# Side-chain changes in a nanobody designed against a YcgL domain-containing protein

The target was a YcgL domain-containing protein from Cellvibrionaceae: MSNTEKRLVDIYRCKKKEGMYLYINHGEAIEQLPQALQKVFVKAEKAMSLLLHPQRKLANADVHKVMQDLNDVGYYLQLPPKAEVNQQIENAKMPLSNP

The starting nanobody, numbered sequentially along its chain, was: QVQLQESGGGLVQPGGSLRLSCAASGFTDPTDWVSWVRQAPGEGREWVSGIFWRLGATDYADSVKGRFTIARDNVKNTLYLLMDSLKSDDTAVYYCAKAPLPRSGSQNAKFDSWGQGTQVTVSS

Structure prediction before any mutation:
């Protein structure tokens, strides 16, 4: 693949979870993504559009992985770095303890 | 290495309830998509419900919405399927399965790990 590949993406921010972003190809809609993902980004706000290319530096993502995921499944999901570290079994939803 | 093992199947009357469990280990991707998939005798596999393991967002096939609930237990690393208002059409072997990412239409995920299955029989 040529290093001249360029790809315009739209980046959506999840309003309820800081640090969570969804990248999709420009011109594509969130409604075309898996329904579970649409629920996470309900009423999400487009934060920006960005021109990606292989040399672009992203703060919390590898541009090559981003472009690969966009090619493979049509989106890239960036999770906040703290989600795993602070996920102290918060189990906000553990209704199965009482069946 | 991903390992999945189902349990909790059995014989139940129409209108009854049943809870399936899937002991799950070895997930390394933050976007792992974990699902229940069922196969009735003589039929192809049918996706039933799925959950993003880390994110907790869920989805359901139309045929089970309002009757089935998918959930996970972070302490026990266990996926559940709570089945209520069971019908004879729900009779099938139920599998727990994992894919690295869902694709458009959650049922189109390419599952790369499967459990052995547990039989659910709904019969009067």
């Amino acid at each position: 693949m040529s290093n001249t590949e360029k790809r315009l993406v739209d980046i959506y921010r999840c309003k309820k979870k800081e640090g969570m972003y969804l990248y999709i190809n420009h011109g594509e809609a969130i409604e075309q993504l898996p329904q579970a993902l649409q629920k996470v980004f309900v009423k999400a706000e487009k934060a920006m559009s960005l021109l990606l290319h292989p040399q672009r530096k992203l703060a919390n993502a590898d541009v090559h992985k981003v472009m690969q995921d966009l090619n493979d499944v049509g989106y890239y999901l960036q999770l906040p770095p703290k989600a795993e570290v602070n996920q102290q079994i918060e189990n906000a939803k553990m209704p199965l303890s009482n069946p | 290495q991903v390992q999945l093992q189902e349990s909790g199947g059995g014989l139940v009357q129409p209108g009854g309830s049943l809870r399936l469990s899937c002991a799950a280990s070895g997930f390394t991707d933050p976007t792992d998509w974990v699902s229940w998939v069922r196969q009735a005798p003589g039929e192809g596999r049918e996706w039933v419900s799925g959950i993003f393991w880390r994110l907790g967002a869920t989805d359901y096939a139309d045929s089970v919405k309002g009757r089935f609930t998918i959930a996970r237990d972070n302490v026990k690393n266990t996926l559940y399927l709570l089945m209520d208002s069971l019908k004879s059409d729900d009779t099938a072997v139920y599998y727990c399965a994992k894919a690295p990412l869902p694709r458009s239409g959650s049922q189109n995920a390419k599952f790369d790990s499967w459990g052995q299955g547990t039989q659910v029989t709904v019969s009067s």

All structures and changes in binding were computed predictions, and none was measured experimentally.

## 1. D59H and P102Y

The first candidate combined D59H in CDR2 with P102Y in CDR3 and was expected to reduce affinity relative to the starting design, which remained the reference. Binder D59 had formed a salt bridge with target K39, while P102 had rested against target P34 and made a backbone hydrogen bond to target Y75. The candidate could not be positioned reliably, so the lost charge and the added bulk were both possible causes.

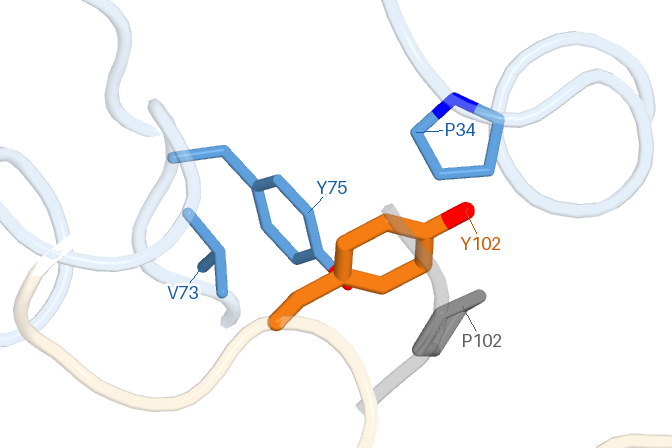
P102Y overlaid on the earlier design's pose near target P34, V73 and Y75, with the old side chain gray, the new one orange and target residues blue. Only one of the repeated predictions is pictured each time, with dashes for its possible hydrogen bonds; only those that persist from model to model count as bonds in the text.

## 2. L55W

L55W, in CDR2, was predicted to reduce affinity and was not retained. The leucine had lain against M20, on a strand of the target. No dependable pose emerged with tryptophan, but its large, rigid ring may have fitted poorly in a space suited to a smaller aliphatic group.

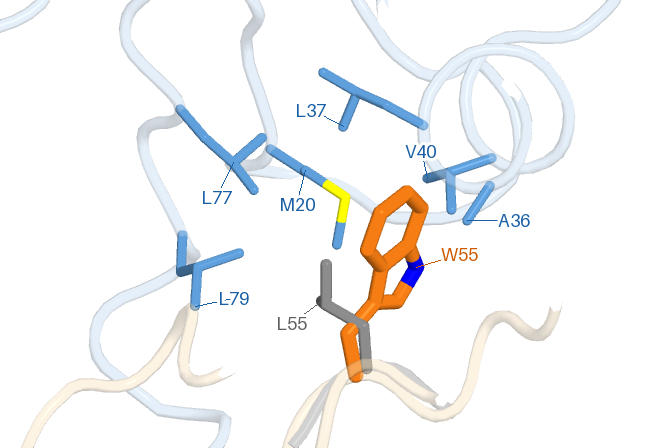
L55W overlaid on the earlier design's pose, near target M20, V40, L77 and L79.

## 3. R103V

Reduced affinity was expected from the CDR3 change R103V, leaving the reference in place. The arginine had hydrogen-bonded to the backbone of target D72 and leaned on target V73. Valine has no side-chain donor for such a bond, which may have mattered in the starting interface, although the candidate's own contacts were uncertain.

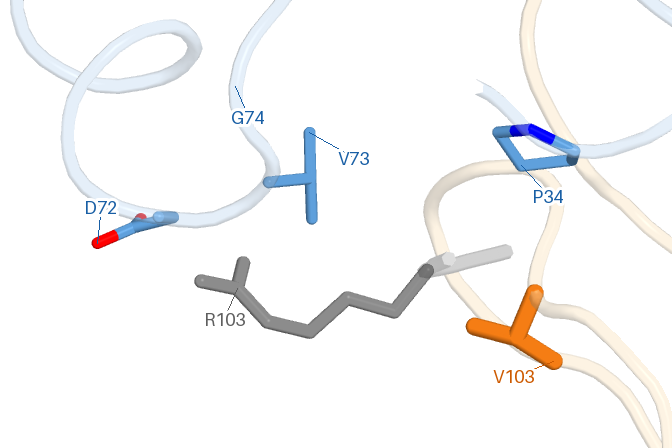
R103V beside target P34, D72, V73 and G74.

## 4. R54S and L101D

Together, R54S in CDR2 and L101D in CDR3 reduced predicted affinity, and both were dropped. Binder R54 had only grazed target A83, whereas L101 had sat against target V73 and Y75. A carboxylate could be costly to bury beside these largely nonpolar groups, but the pose was unresolved and the two effects could not be separated.

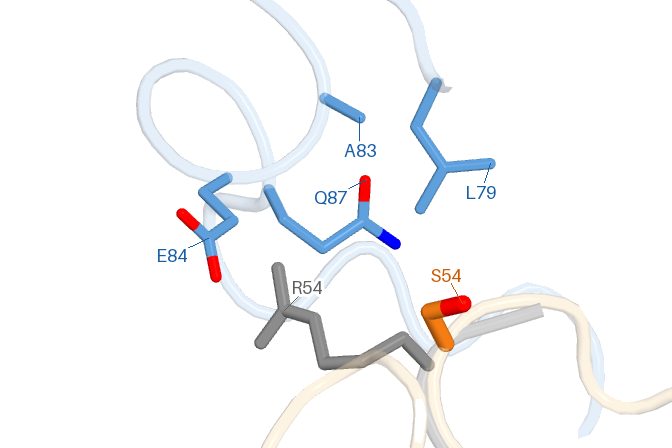
R54S superimposed on the earlier design's pose, with target L79, A83, E84 and Q87.

## 5. R103S

Serine at binder position 103, R103S, was expected to reduce affinity and was set aside. No trustworthy arrangement of the complex was obtained. Since a small polar residue fared poorly, as valine had, the starting design may have relied on the reach of arginine to target D72 and V73.

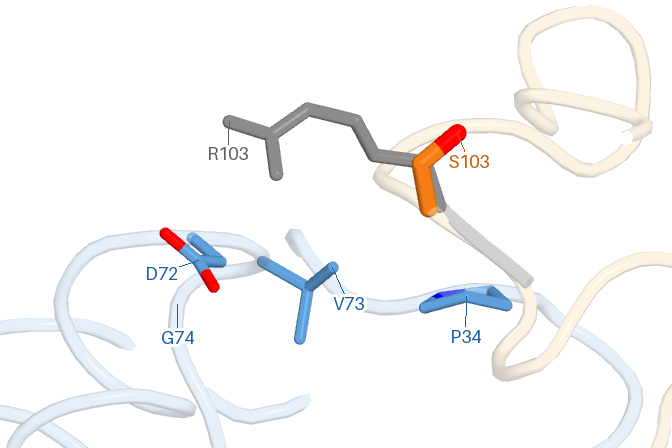
R103S with target P34, D72, V73 and G74.

## 6. R54L

The single CDR2 change R54L reduced predicted affinity, so arginine stayed. Its marginal contact with target A83 did not explain the result, and the leucine candidate had no reliable pose to compare. A residue that appeared peripheral was thus not necessarily free to vary.

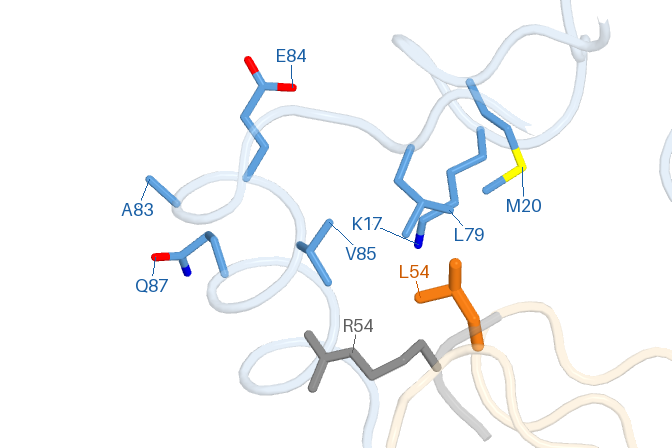
R54L among target residues including M20, L79, A83 and E84.

## 7. F52D and L101V

A candidate carrying F52D in CDR2 and L101V in CDR3 was expected to have reduced affinity and was discarded. Binder F52 had covered A36 and L37 on a target helix, and L101 had met target V73 and Y75. Replacing an aromatic ring with a charge on this hydrophobic patch was a plausible cause, but neither change was tested alone and the new contacts were undetermined.

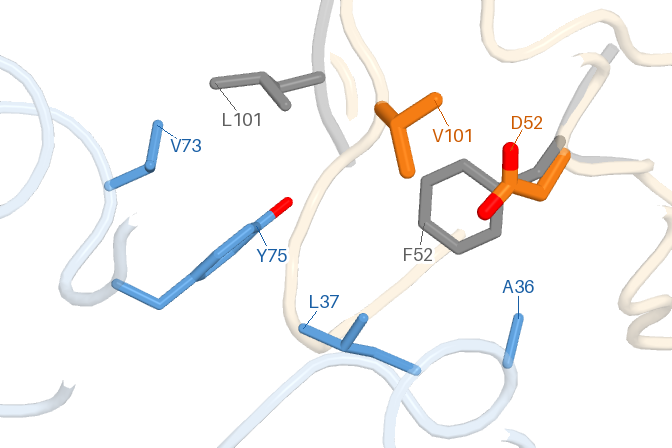
L101V and F52D laid onto the earlier design's pose, with target A36, L37, V73 and Y75.

## 8. S104A

S104A, in CDR3, left expected affinity about the same and was not adopted. The serine had hydrogen-bonded to the backbone of target Q32, whereas alanine only brushed target Q32, L33, P34 and V73. Binder P30 also lost its contact with target L79. Neither interaction therefore seemed essential in this setting.

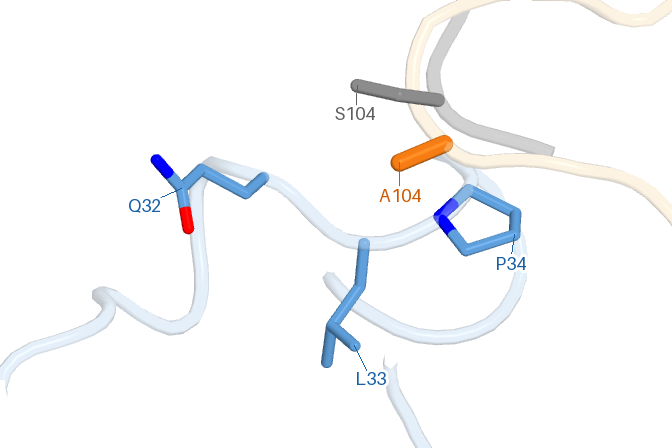
S104A next to target Q32, L33 and P34.

## 9. L101G and P102V

The adjacent CDR3 changes L101G and P102V were expected to enhance affinity greatly, and this candidate became the reference. Glycine gave up most of the leucine's contact with target V73 and Y75. Valine preserved what proline had provided, namely packing against target P34 and a backbone hydrogen bond to target Y75.

The binder also shifted on the target. Its F52 reached target Y75, and its CDR1 residue D29 gained a salt bridge with target K65, albeit close to the like charge of target D69. Removing a bulky side chain and the constraint of proline may have let the loop settle differently, although neither change could be credited individually.

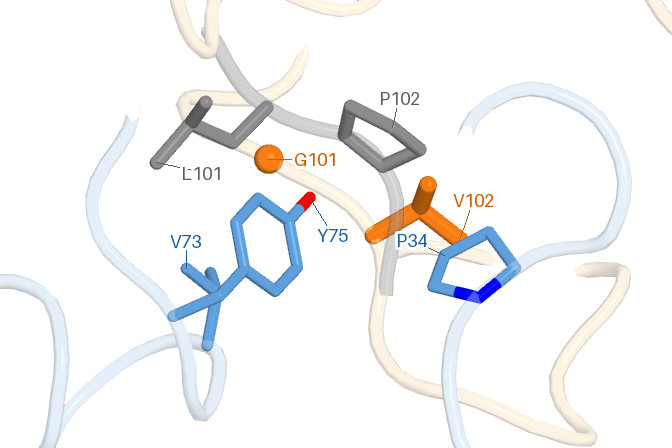
P102V and L101G with target P34, V73 and Y75.

## 10. R54K and D59N

A large reduction in affinity was predicted for the CDR2 pair R54K and D59N, and neither was kept. In the new reference, binder R54 lay against target L79 and E84 and formed a salt bridge with the latter, while D59 only skimmed target Q35, A36 and K39. Lysine preserved the charge but perhaps could not replace the broad guanidinium group. The candidate had no credible pose, however, and neutralizing D59 could also have contributed.

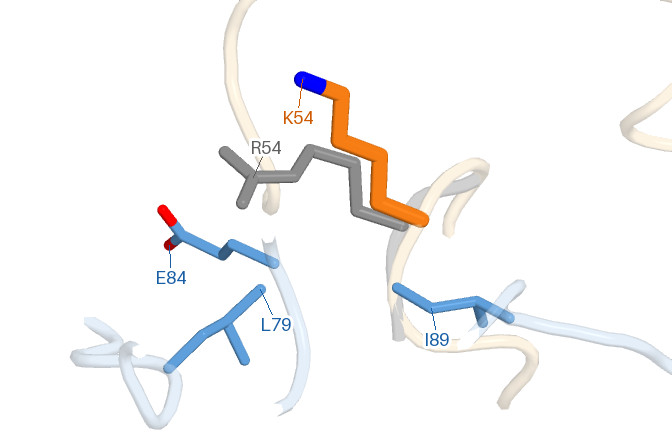
R54K overlaid on the earlier design's pose, near target L79, E84 and I89.

## 11. L55I

L55I, in CDR2, was expected to enhance affinity and was carried into the reference. Leucine had contacted target M20 and V40, whereas isoleucine kept M20 and met target L79 in place of V40. Taken with the tryptophan result, this suggested a hydrophobic site sensitive to shape, where moving a branch helped and adding bulk did not.

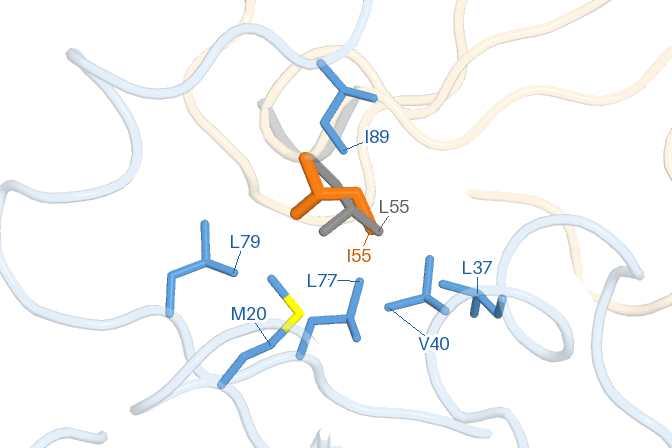
L55I among target residues including M20, V40, L77 and L79.

## 12. D29E

Predicted affinity was essentially unchanged by D29E in CDR1, and the reference kept aspartate. Glutamate maintained the salt bridge with target K65 without the close approach to target D69. Elsewhere, binder framework residue A71 met target M94, and binder S104 gained contact with target L33 and a hydrogen bond to the backbone of target Q32. These apparent gains brought no clear benefit, and either acid seemed adequate.

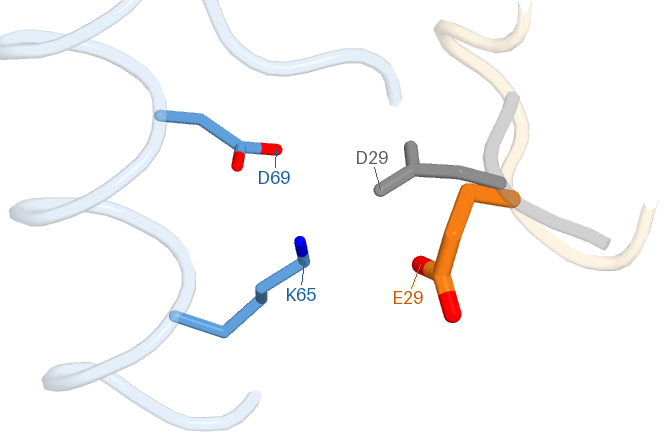
D29E with target K65 and D69.

## 13. S106Y

Enhanced affinity was expected from S106Y in CDR3, making this candidate the reference. Serine had made no persistent contact with the target. Tyrosine lay against target P34 and hydrogen-bonded to the backbone of target Q35 and A36, probably because its ring offered both a packing surface and the length to deliver a hydroxyl to the helix. In an accompanying shift of pose, binder D59 regained its salt bridge with target K39, while binder F52 lost a contact with target P34.

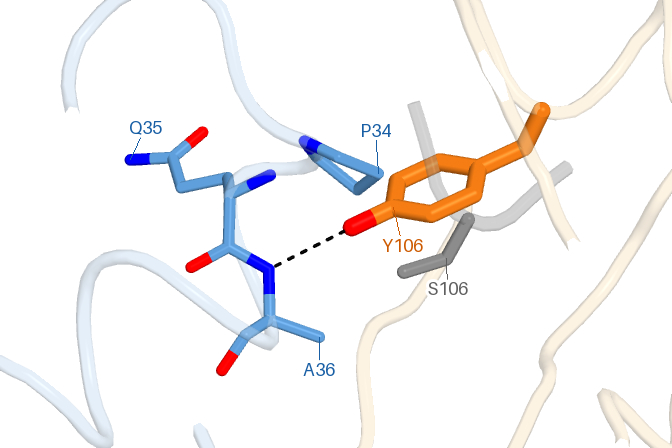
S106Y beside target P34, Q35 and A36.

## 14. D29I

The CDR1 change D29I was expected to reduce affinity and was not taken forward. The salt bridge with target K65 gave way to a glancing contact. The binder moved, bringing its P30 onto target L77 and its F52 onto target P34, apparently without making up the loss. Since glutamate had been tolerated, pairing with K65 seemed to matter more than avoiding repulsion from target D69.

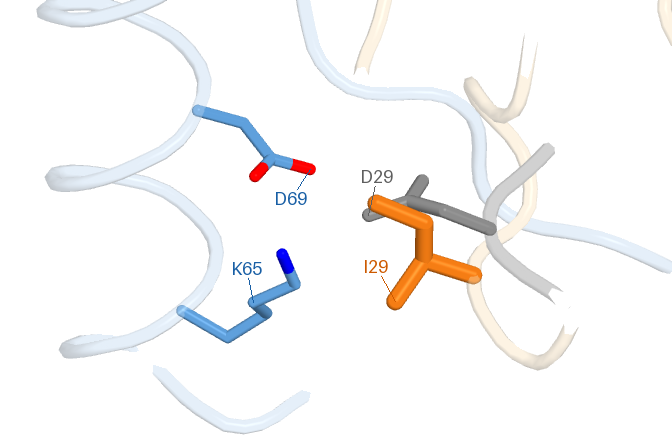
D29I with target K65 and D69.

## 15. G101R

With G101R in CDR3, expected affinity stayed about level, and glycine was retained. Where glycine had scarcely reached target V73 and Y75, arginine packed against target D69 and V73 and formed salt bridges with target D69 and D72, but it also approached the positive charge of target K65.

As the pose shifted, binder P30 and I55 gained contact with target L77, and binder F52 exchanged target Y75 for P34. Binder V102 left target P34, and binder R103 lost a hydrogen bond to the backbone of target N71. The gains and losses may have roughly cancelled.

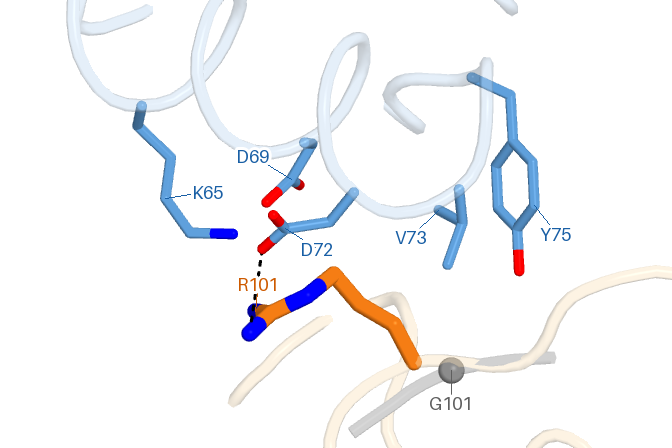
G101R among target K65, D69, D72, V73 and Y75.

## 16. W33Y

W33Y, in CDR1, reduced predicted affinity, so tryptophan remained. It had touched target A36 only lightly, and tyrosine made no lasting target contact, while binder F52 gained contact with target P34. These small differences did not readily explain the outcome. The larger ring may have supported neighbouring binder loops.

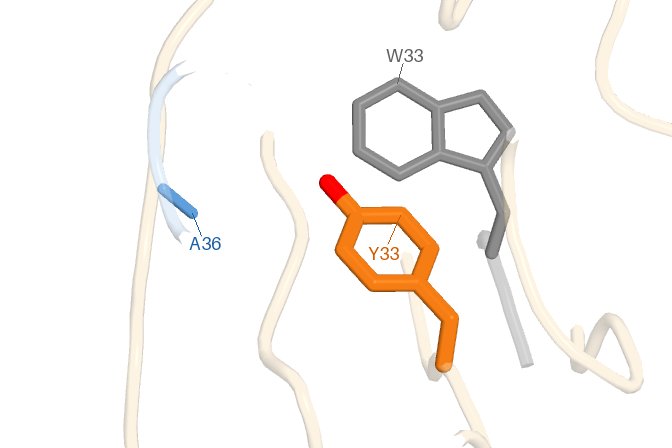
W33Y near target A36.

## 17. R103S

Made in the current reference, the CDR3 change R103S was expected to leave affinity much the same and was not adopted. Arginine had hydrogen-bonded to the backbone of target N71 and D72 and rested on target V73. Serine, in a shifted pose, merely grazed target P34, D72 and V73. The same change had been unfavourable in the starting design, so the intervening changes had perhaps made the interface less dependent on this arginine.

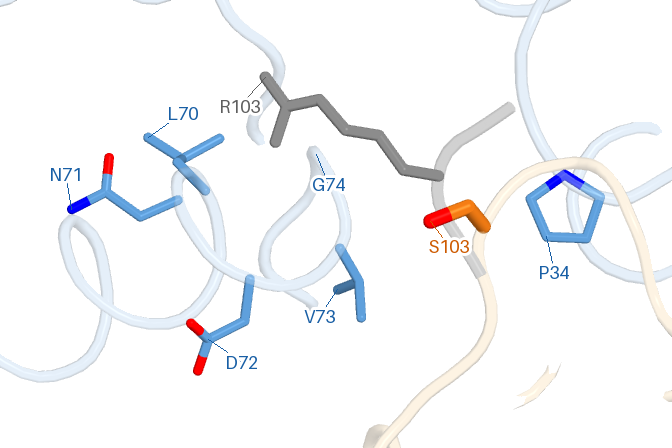
R103S near target residues including P34, N71, D72 and V73.

## The resulting design and the preferences of the target

The best design overall was candidate 13, which carried L55I, L101G, P102V and S106Y. Its interface was modelled with confidence, and its predicted affinity was greatly enhanced over the start.

Its sequence was: QVQLQESGGGLVQPGGSLRLSCAASGFTDPTDWVSWVRQAPGEGREWVSGIFWRIGATDYADSVKGRFTIARDNVKNTLYLLMDSLKSDDTAVYYCAKAPGVRSGYQNAKFDSWGQGTQVTVSS

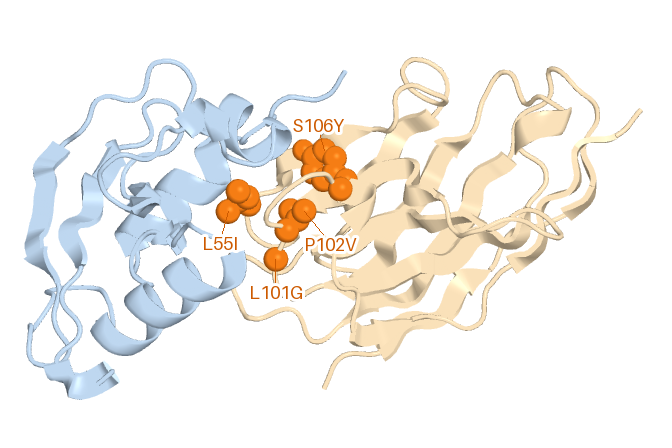
The whole final complex, with the target pale blue, the binder pale orange and side chains that differ from the start as orange spheres.

The predictions favoured a binder that covered the target's hydrophobic residues with closely fitting side chains. In CDR2, this meant an aromatic F52 against target A36, L37 and Y75, and a branched aliphatic I55 against target M20. In CDR3, it meant G101 paired with V102, whose backbone bonded to target Y75, and a tyrosine at 106 reaching target P34 and the backbone of Q35 and A36. Binder P30, T31 and A57 added packing on target L79, Y75 and A36, respectively, but were never varied.

Around this core, the predictions favoured an acid at binder position 29 for target K65, arginine at 54 beside target L79, and tryptophan at 33. Binder D59 paired with target K39, although its contribution was never isolated. Binder R103 mattered in the starting design but later tolerated serine, and new salt bridges from position 101 offered no net advantage. The single changes to avoid were tryptophan at 55, isoleucine at 29, leucine at 54 and tyrosine at 33. Aspartate at 52 or 101, tyrosine at 102 and lysine at 54 were also disfavoured, though only as members of paired changes.